Design review of a nanobody against a TupA-like ATP-grasp protein

A leucine on a beta strand, flanked by helices and loops, was the meeting point for the first two binding loops of this nanobody. It belongs to the target, a TupA-like ATP-grasp protein from Enterocloster clostridioformis, whose sequence here may represent a single domain. Every structure was predicted and every outcome inferred from those models, with nothing measured.

Target sequence: MSINKIANAIKKPRKILLYLSRPLESVGCFDWISDEHWIPIRYWLRMGKFPDLKNPYTYTEKLQWLKLHNRNPLYTKLVDKYEVKKFVESRIGAEYVITTLGIWDSFEDINFDSLPNQFVLKTTHDSGGIVICKDKSKFDMENARKVLSRSLKHNYYLRTGREWPYKNVKPRIMAEKYMEDTGTRELRDYKFFTFGGGGVQSIICCF

Starting nanobody: QVQLQESGGGLVQAGGSLRLSCAASGNISSIYTMGWYRQAPGKEREFVAAIYRSGYTNYADSVKGRFTISRDNAKNTVYLQMNSLKPEDTAVYYCASDPGRYWGQGTQVTVSS

Co-folded model of the target and the binder:
């Protein structure tokens, strides 16, 4: 190993810590750390400096500040896949929202006999809990149970950088009407546009 | 915590019509789906129709075009309009609500030939 490689390894301890921190975060090793302490540490691992949370200047510093200080309960409703549908319906009407067929706290509570032949099951709090049924007679019940039950236990807030709106989303399973691609491309991907200009939050306005 | 009360059952001649009613009480704001099931003597309970919170409806193939499910939100009541009745429609009809799956006590429908 050359002197340059040794010197570079010594100068990059943060990158080693970042590399190790990602799998440890994903399995919950840092769940015990408060948001107030974890958010600055997580930012330093990724950016190379601690955020100025007293006077945030950069876009990315302002995002960290919002996680701690902009804790509006309305935002929790807007990130809940079921509650956001009610919000959108109240603003622009029910025709722009995919029909909800039911909502339940667990997989075992689902009454499949009342569902049509085609439907989509989704968890409300997580992006990974989706099961599509195109034909009830061919529906893999055991796979659906595994996917949705695993998703119900997944803590999206703790795994994705402590975005506060997700902290208190109640994990539920909802059923939606199955929609073909064309002519039914509705506002399923609603993201609320917030002031701030550069946020990943957006509304897809497909009216 | 949801109570369901059916009414409107009875005896009717084949080809006739009957309207069932199901009044909901209790925690009605939690209801997403209301529907009708039926059970003929010696048979398993089978799905008839459902109405979702949005007003979308779903029917069993055996009743499509003859039965219509509807809702009066002011009365918290769901109706099943049954037209062109057949002797095969003879059963106890049960109202159900989801989530939690609450049942009414059932109402007898008898279709004579």
């Amino acid at each position: 190993m050359s002197i340059n490689k040794i010197a570079n390894a010594i100068k990059k301890p943060r990158k080693i810590l970042l590399y190790l921190s990602r799998p440890l975060e994903s399995v919950g090793c840092f769940d015990w750390i408060s948001d107030e302490h974890w958010i600055p540490i997580r930012y330093w691992l990724r950016m190379g400096k601690f955020p100025d949370l007293k006077n945030p200047y950069t876009y990315t510093e302002k995002l960290q500040w919002l996680k701690l200080h902009n804790r509006n309960p309305l935002y929790t409703k807007l990130v809940d896949k079921y509650e956001v549908k009610k919000f959108v319906e109240s603003r622009i009407g029910a025709e722009y929202v995919i029909t909800t067929l039911g909502i339940w706290d667990s997989f075992e509570d689902i009454n499949f006999d009342s569902l049509p032949n085609q439907f989509v099951l989704k968890t409300t709090h997580d992006s990974g809990g989706i099961v599509i049924c195109k034909d009830k007679s061919k529906f893999d019940m055991e796979n659906a149970r595994k996917v949705l039950s695993r998703s119900l236990k997944h803590n999206y807030y703790l795994r994705t950088g402590r975005e506060w709106p997700y902290k208190n989303v109640k994990p539920r399973i909802m059923a939606e009407k199955y929609m073909e691609d064309t002519g039914t491309r509705e506002l399923r991907d609603y993201k609320f546009f917030t002031f701030g200009g550069g946020g990943v939050q957006s509304i897809i306005c497909c009216f | 915590q949801v109570q369901l009360q059916e009414s409107g059952g009875g005896l009717v001649q084949a080809g006739g019509s009957l309207r069932l009613s199901c009044a909901a009480s209790g925690n009605i704001s939690s209801i997403y789906t209301m529907g009708w099931y039926r059970q003929a003597p010696g048979k398993e309970r089978e799905f008839v129709a459902a109405i979702y919170r949005s007003g979308y409806t779903n029917y069993a193939d055996s009743v499509k075009g003859r039965f219509t499910i509807s809702r009066d939100n002011a009365k918290n009541t769901v109706y099943l309009q049954m037209n062109s009745l057949k002797p095969e429609d003879t059963a106890v009809y049960y109202c159900a609500s989801d989530p939690g799956r609450y049942w009414g006590q059932g109402t007898q429908v008898t279709v004579s030939s």

Residues are numbered sequentially along each chain, not by an antibody scheme. In the starting model, that leucine, target Leu101, lay against Tyr52 and Tyr56 of the binder's CDR2, and its backbone hydrogen-bonded to Thr33 of CDR1. The binder's CDR3 reached target Asn111, while its framework Phe47 rested on target Asp113 and Ser114. Each variant was made from the current lead and compared with it.

Mutating asparagine 58 to lysine in CDR2 lowered predicted affinity. The asparagine had rested against Pro116 in a target loop, whereas the lysine variant could not be placed reliably. A long, charged side chain may fit poorly beside the proline ring. The starting design remained the current lead.

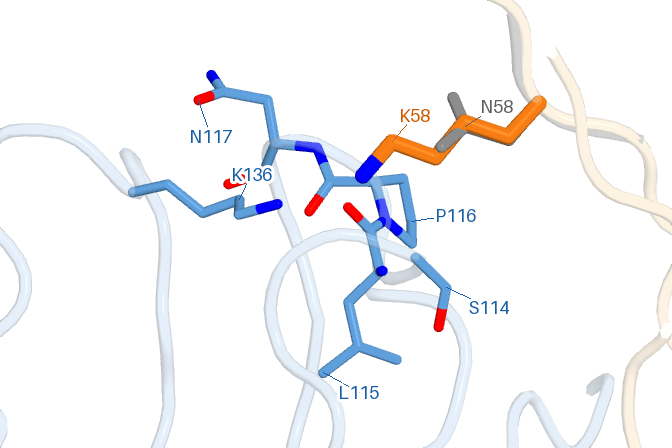
Asparagine 58 (gray) to lysine (orange), overlaid on the earlier pose, with target Ser114, Leu115, Pro116 and Lys136 in blue. Each close-up shows one of several predicted models, with close polar atoms joined by dashes; the text follows the consensus of the predictions, so the two can differ.

A variant combining tyrosine 32 to phenylalanine in CDR1 with aspartate 98 to arginine and arginine 101 to glycine in CDR3 was inferior by the score. Binder Tyr32 had packed against and hydrogen-bonded to target Tyr82. Both CDR3 residues had touched target Asn111, with the aspartate also forming a hydrogen bond. No dependable pose emerged, and the effects of losing a hydroxyl, reversing a charge and removing a side chain could not be separated.

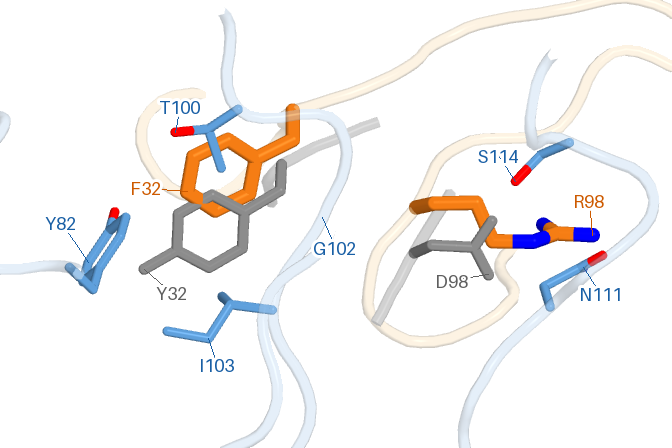
Tyrosine 32 to phenylalanine and aspartate 98 to arginine, with target Tyr82, Thr100, Ile103 and Asn111.

Tyrosine 32 to histidine, paired with arginine 101 to threonine, was disfavored by the calculation. The smaller replacements may have reached target Tyr82 and Asn111 less well, but the modelled complex was too uncertain to show this.

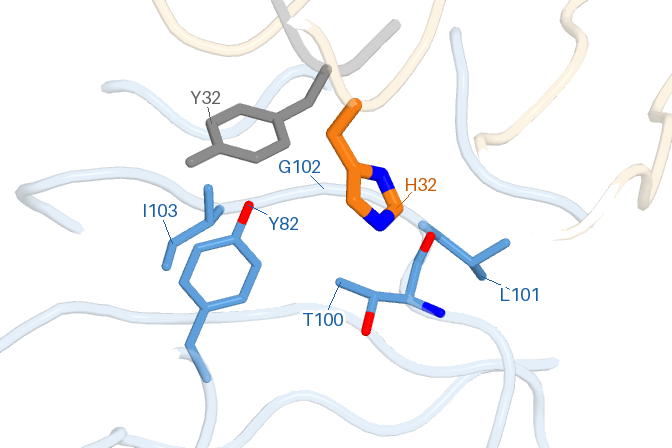
Tyrosine 32 to histidine, beside target Tyr82 and the stretch from Thr100 to Ile103.

With serine 54 mutated to glutamine in CDR2, predicted affinity was higher. The serine had only grazed target Thr99. Glutamine packed against that residue and hydrogen-bonded to the backbone of target Ala94 and Val97, where a helix gives way to a loop. Its extra length probably brought the amide to main-chain groups that serine could not reach. This variant became the current lead.

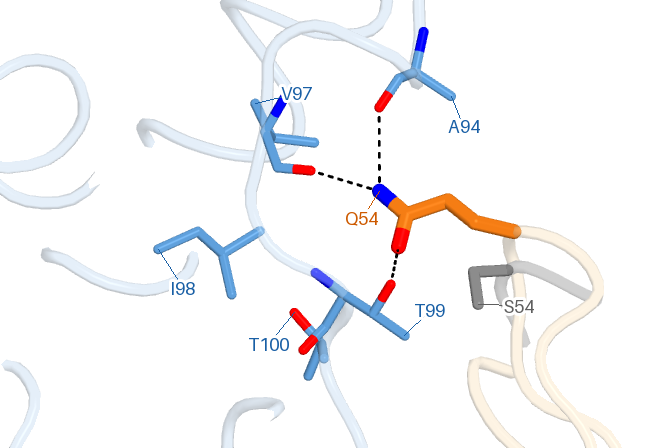
Serine 54 to glutamine, with target Ala94, Val97 and Thr99.

Changing tyrosine 52 to histidine in CDR2 was expected to reduce affinity. The tyrosine had linked two parts of the target, lying on Leu101 while hydrogen-bonding to the backbone of Ser114. The histidine variant had no trustworthy pose, but a shorter, more polar ring would plausibly struggle to do both jobs.

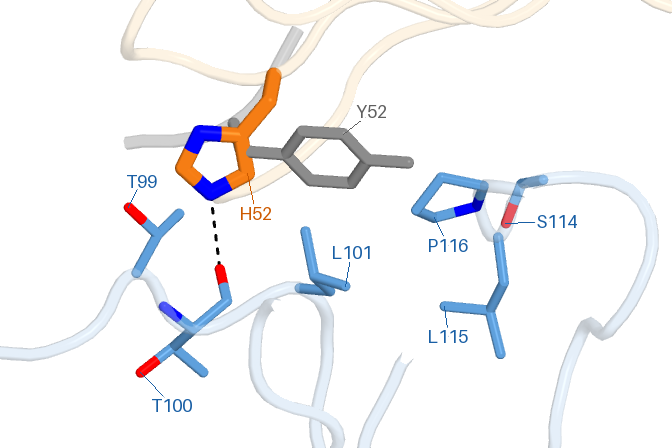
Tyrosine 52 to histidine, with target Leu101, Ser114 and Pro116.

Threonine 33 to asparagine, glutamine 54 to asparagine and glycine 100 to proline together gave a variant far inferior by the score. In the current lead, binder Thr33 only brushed target Thr100 and Leu101, and binder Gly100 in CDR3 made no lasting contact. Shortening the amide at position 54 may have broken its bonds to the target backbone, and proline may have distorted CDR3. With the variant's placement unresolved, neither idea could be confirmed.

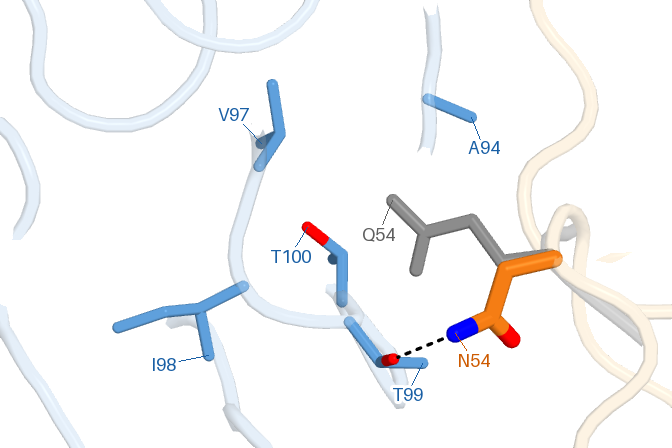
Glutamine 54 to asparagine, near target Ala94, Val97 and Thr99.

When glutamine 54 to serine was combined with arginine 101 to asparagine, predicted affinity was much lower. The first mutation removed the amide that reached target Ala94 and Val97. The second removed an arginine that, in the current lead, hydrogen-bonded to the backbone of target Asp109. No clear binding mode was found, possibly because both attachments were lost at once.

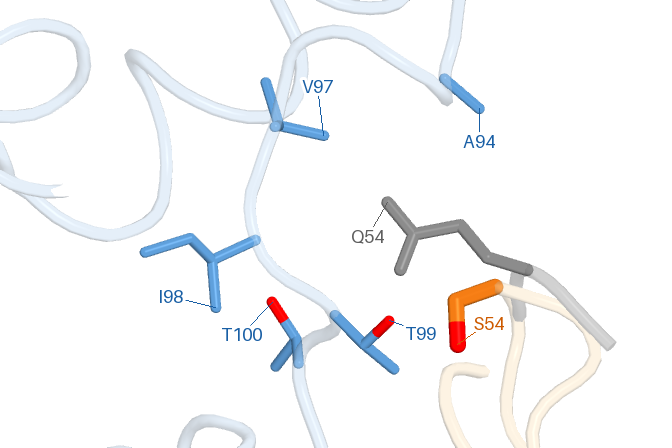
Glutamine 54 to serine, superimposed on the earlier pose, with target Ala94, Val97 and Thr99.

The combination of tyrosine 32 to proline, alanine 50 to threonine and arginine 101 to lysine was strongly disfavored by the calculation. Binder Tyr32 had been leaning on target Thr100, while Ala50 in CDR2 had no consistent partner. The variant could not be positioned with confidence. Proline takes away the aromatic ring and constrains the backbone, and lysine may not reproduce arginine's bond to target Asp109, so several causes were plausible.

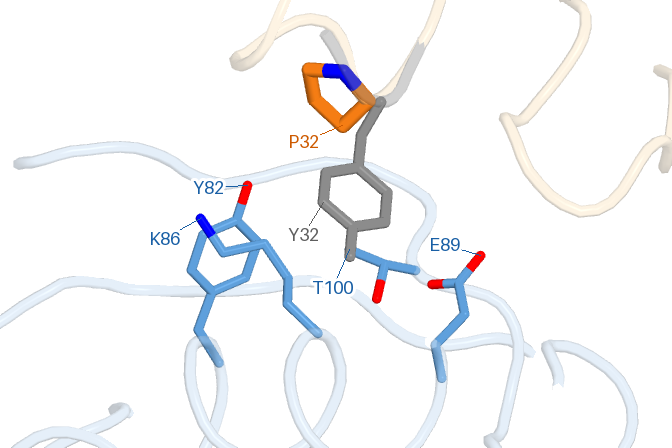
Tyrosine 32 to proline, overlaid on the earlier pose, with target Tyr82, Lys86, Glu89 and Thr100.

On its own, tyrosine 32 to lysine was expected to reduce affinity sharply. The ring that had met target Thr100 became a flexible, charged chain, and the model no longer settled on a pose. This suggested that the patch suited a broad, uncharged side chain better.

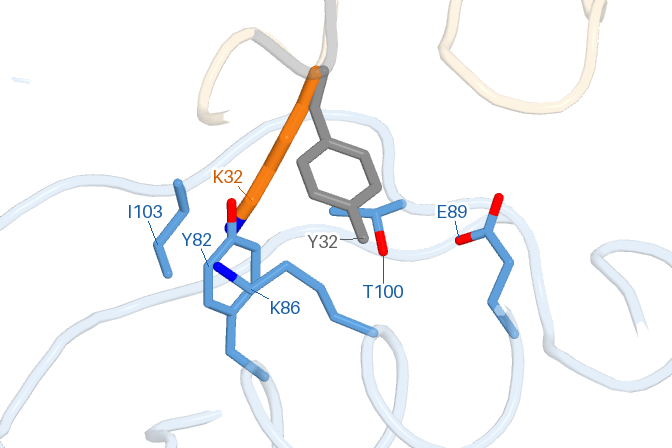
Tyrosine 32 to lysine, placed on the earlier pose, among target Tyr82, Lys86, Thr100 and Ile103.

Glutamine 54 to tyrosine with proline 99 to glycine proved far inferior by the score. A bulky phenol is unlikely to copy the glutamine's hydrogen bonds to target Ala94 and Val97. Binder Pro99 had only skimmed target Ile103, though glycine could have loosened CDR3. The prediction gave no reliable geometry for judging either effect.

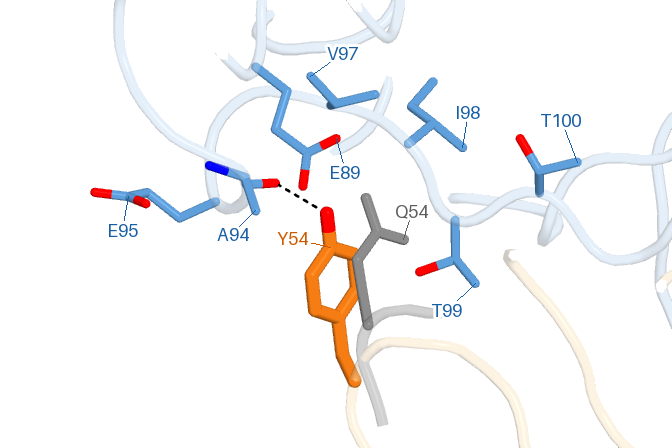
Glutamine 54 to tyrosine, with target Glu89, Ala94, Val97 and Thr99.

After tyrosine 52 to glutamate and tyrosine 56 to isoleucine, predicted affinity was far lower. Both CDR2 rings had covered target Leu101, with Tyr56 also lying against target Lys177. The new complex was poorly defined. Putting a carboxylate beside a hydrophobic leucine was a likely cost, although the isoleucine may have contributed.

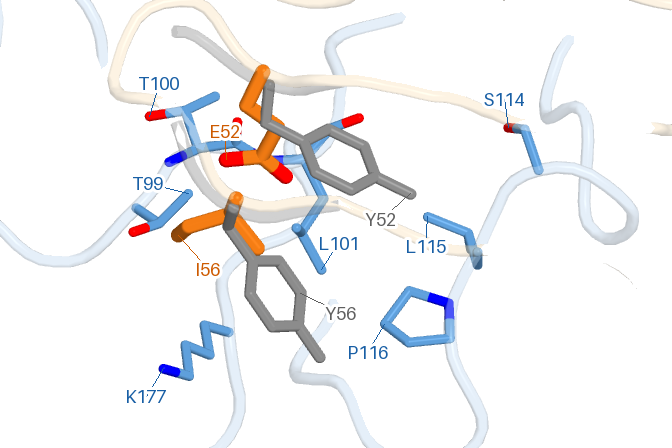
Tyrosine 52 to glutamate and tyrosine 56 to isoleucine, overlaid on the earlier pose, with target Leu101, Ser114 and Lys177.

Tyrosine 52 to arginine, made alone, was heavily disfavored by the calculation. Arginine is long and can donate hydrogen bonds, yet it yielded no credible pose. Taken with the histidine and glutamate variants, this suggested that spanning target Leu101 and the Ser114 backbone depended on tyrosine's shape, a rigid ring tipped with a hydroxyl.

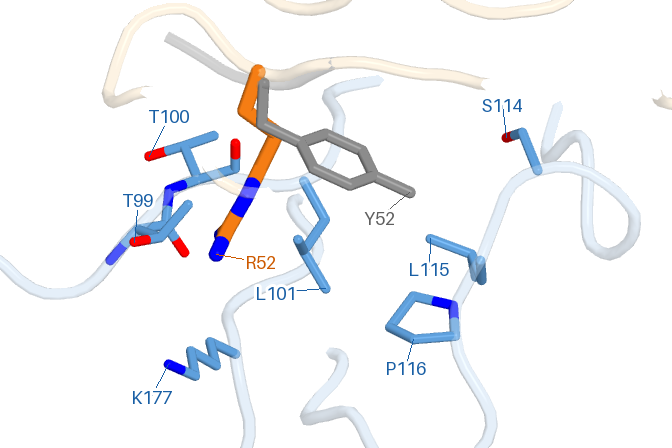
Tyrosine 52 to arginine, superimposed on the earlier pose, near target Leu101, Ser114 and Lys177.

Mutation of glutamine 54 to lysine was expected to reduce affinity greatly. Lysine has the length to reach the target backbone at Ala94 and Val97, but it replaces a neutral, planar amide with a charge that is costly to bury. The variant's position was uncertain, and the likeliest reading was that reach alone did not suffice. The current lead still carried only serine 54 to glutamine.

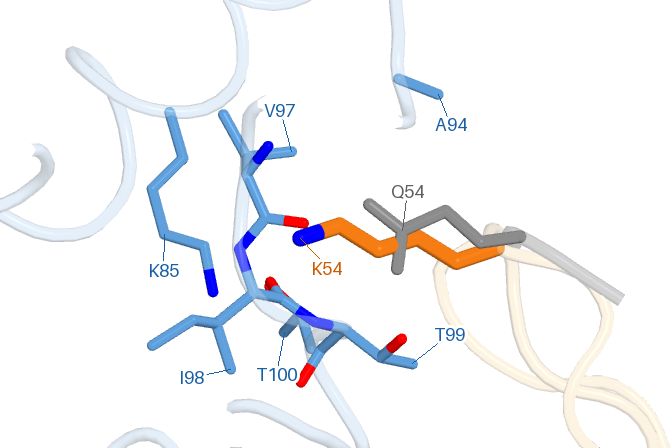
Glutamine 54 to lysine, placed on the earlier pose, with target Lys85, Ala94, Val97 and Thr99.

Tyrosine 32 to phenylalanine with tyrosine 56 to glutamine was superior by the score. Where binder Tyr32 had packed only against target Thr100, phenylalanine also engaged Tyr82, Leu101, Gly102 and Ile103. Losing the hydroxyl may have let the ring settle between the target's helix and strand. Binder Gln56 exchanged the tyrosine's contacts with target Leu101 and Lys177 for one with Thr99. Hydrogen bonds also appeared from binder Gln54 to the backbone of target Thr100 and from binder Asp98 to target Asn111.

Neither mutation was tested alone, but the result hinted that the earlier Phe32 variant had suffered from its CDR3 changes. Both mutations passed into the current lead.

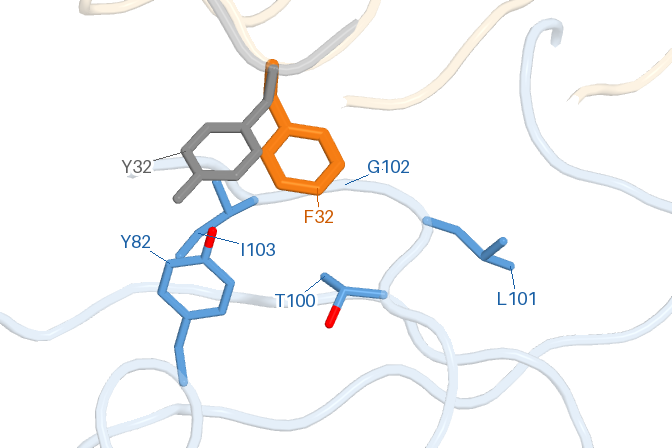
Tyrosine 32 to phenylalanine, with the old binder overlaid on the new pose, beside target Tyr82 and Thr100 through Ile103.

For asparagine 58 to serine, predicted affinity was much lower. In the current lead, the asparagine hydrogen-bonded to the backbone of target Ser114 as well as resting on Pro116. The serine variant gave no dependable pose. Since both a shorter and a longer replacement had fared worse, the size and amide of asparagine appeared well matched to this spot.

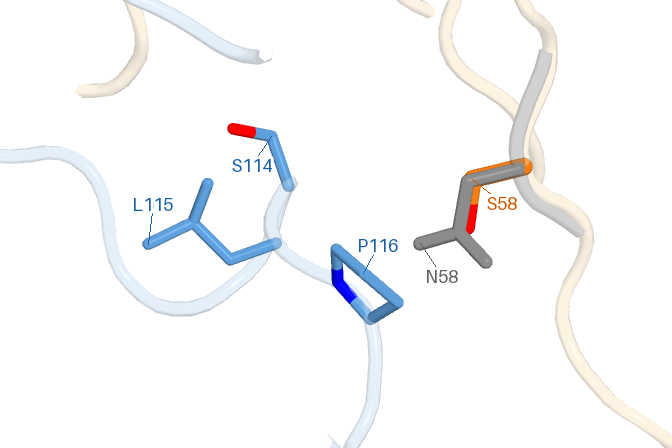
Asparagine 58 to serine, overlaid on the earlier pose, with target Ser114, Leu115 and Pro116.

Phenylalanine 32 to tyrosine, together with proline 99 to serine, was strongly disfavored by the calculation. The restored tyrosine kept target Tyr82 and Thr100 but lost the strand from Leu101 to Ile103. Binder Ser99 lay against target Trp104, replacing proline's faint contact with Ile103. The hydrogen bonds from binder Gln54 to target Thr100 and from binder Asp98 to target Asn111 disappeared. This fitted the idea that the hydroxyl held the ring off the strand, though a more flexible CDR3 could have shared the blame.

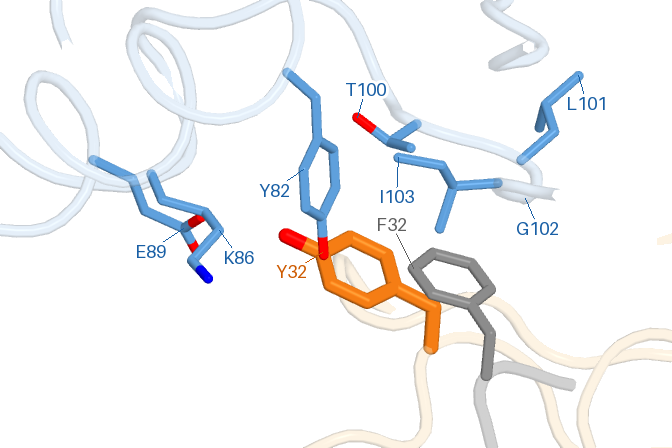
Phenylalanine 32 to tyrosine, with target Tyr82, Glu89 and Thr100 through Ile103.

A variant carrying phenylalanine 32 to serine, threonine 33 to serine and glutamine 56 to asparagine was far inferior by the score. Each side chain shrank, and the binder could not be placed reliably. Binder Thr33 had only grazed the target strand, and Gln56 had rested on target Thr99. Losing the broad packing of Phe32 therefore seemed the likeliest cause, although it was not isolated.

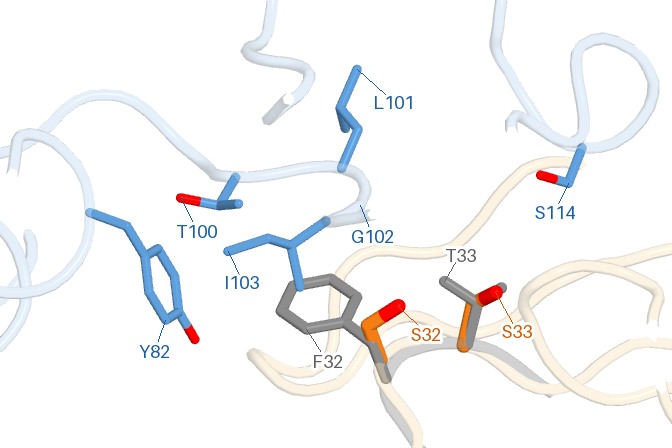
Phenylalanine 32 to serine and threonine 33 to serine, placed on the earlier pose, with target Tyr82, Leu101, Gly102 and Ile103.

Threonine 33 to serine, arginine 53 to lysine and threonine 57 to isoleucine were together expected to enhance affinity. In CDR2, Arg53 had scarcely reached target Tyr82, whereas lysine packed against the target's helical Glu89 and Ala94 and formed a salt bridge with the glutamate. Binder Ser33 and Ile57 made no persistent contact.

The pose also shifted. Binder Tyr52 gained packing against target Thr99 and Thr100 but lost its bond to Ser114, so that bond was apparently dispensable in this arrangement. Binder Gln54 traded its backbone bond at target Thr100 for a renewed one at Ala94, and a hydrogen bond from binder Tyr37 to target Asn111 was lost. The salt bridge was a plausible source of the gain, but no single mutation could be credited. All three were kept.

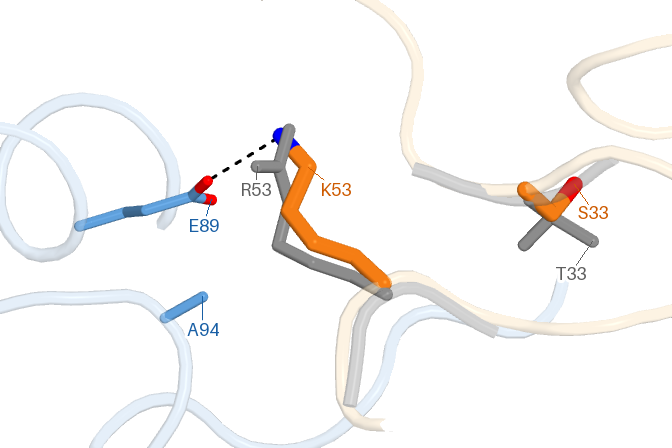
Arginine 53 to lysine and threonine 33 to serine, with the old binder overlaid on the new pose and target Glu89 and Ala94 shown.

That variant was the best overall and far superior by the score to the starting nanobody, although its predicted interface was only moderately confident. It differed from the start by Phe32, Ser33, Lys53, Gln54, Gln56 and Ile57.

Final nanobody: QVQLQESGGGLVQAGGSLRLSCAASGNISSIFSMGWYRQAPGKEREFVAAIYKQGQINYADSVKGRFTISRDNAKNTVYLQMNSLKPEDTAVYYCASDPGRYWGQGTQVTVSS

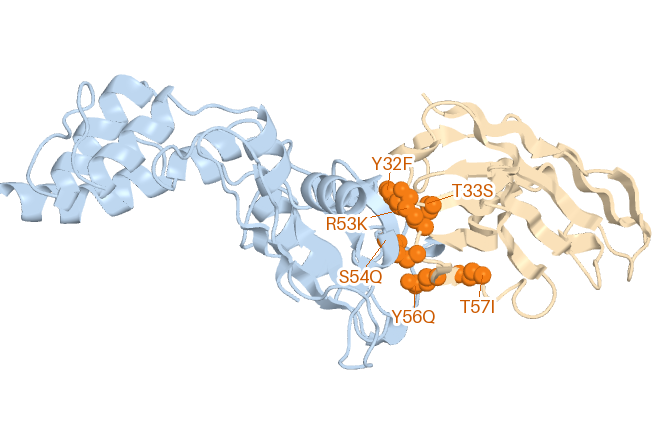
The whole final complex, with the target pale blue, the binder pale orange and side chains that differ from the start as orange spheres.

The predictions favored a binder that covered the target stretch from Thr99 to Ile103 with aromatic rings: phenylalanine at position 32, which also reached target Tyr82, and tyrosine at position 52, over target Leu101. On either side they favored neutral amides of particular lengths, with binder Gln54 meeting the target backbone at Ala94 and Val97 and binder Asn58 meeting target Ser114 and Pro116. A lysine at position 53 complemented target Glu89, though its benefit was seen only alongside other mutations. Binder Phe47 on target Asp113 and Ser114, Gln56 on target Lys177 and Pro99 on target Gly102 completed the interface, while binder positions 33, 56 and 57 accepted some change.

The calculations argued against charged residues at binder positions 32, 52, 54 and 58, histidine at 52 and serine at 58. Less directly, because these came in combinations, they also argued against shrinking the ring at 32, making the side chain at 54 shorter or bulkier, and altering CDR3 from Asp98 to Arg101.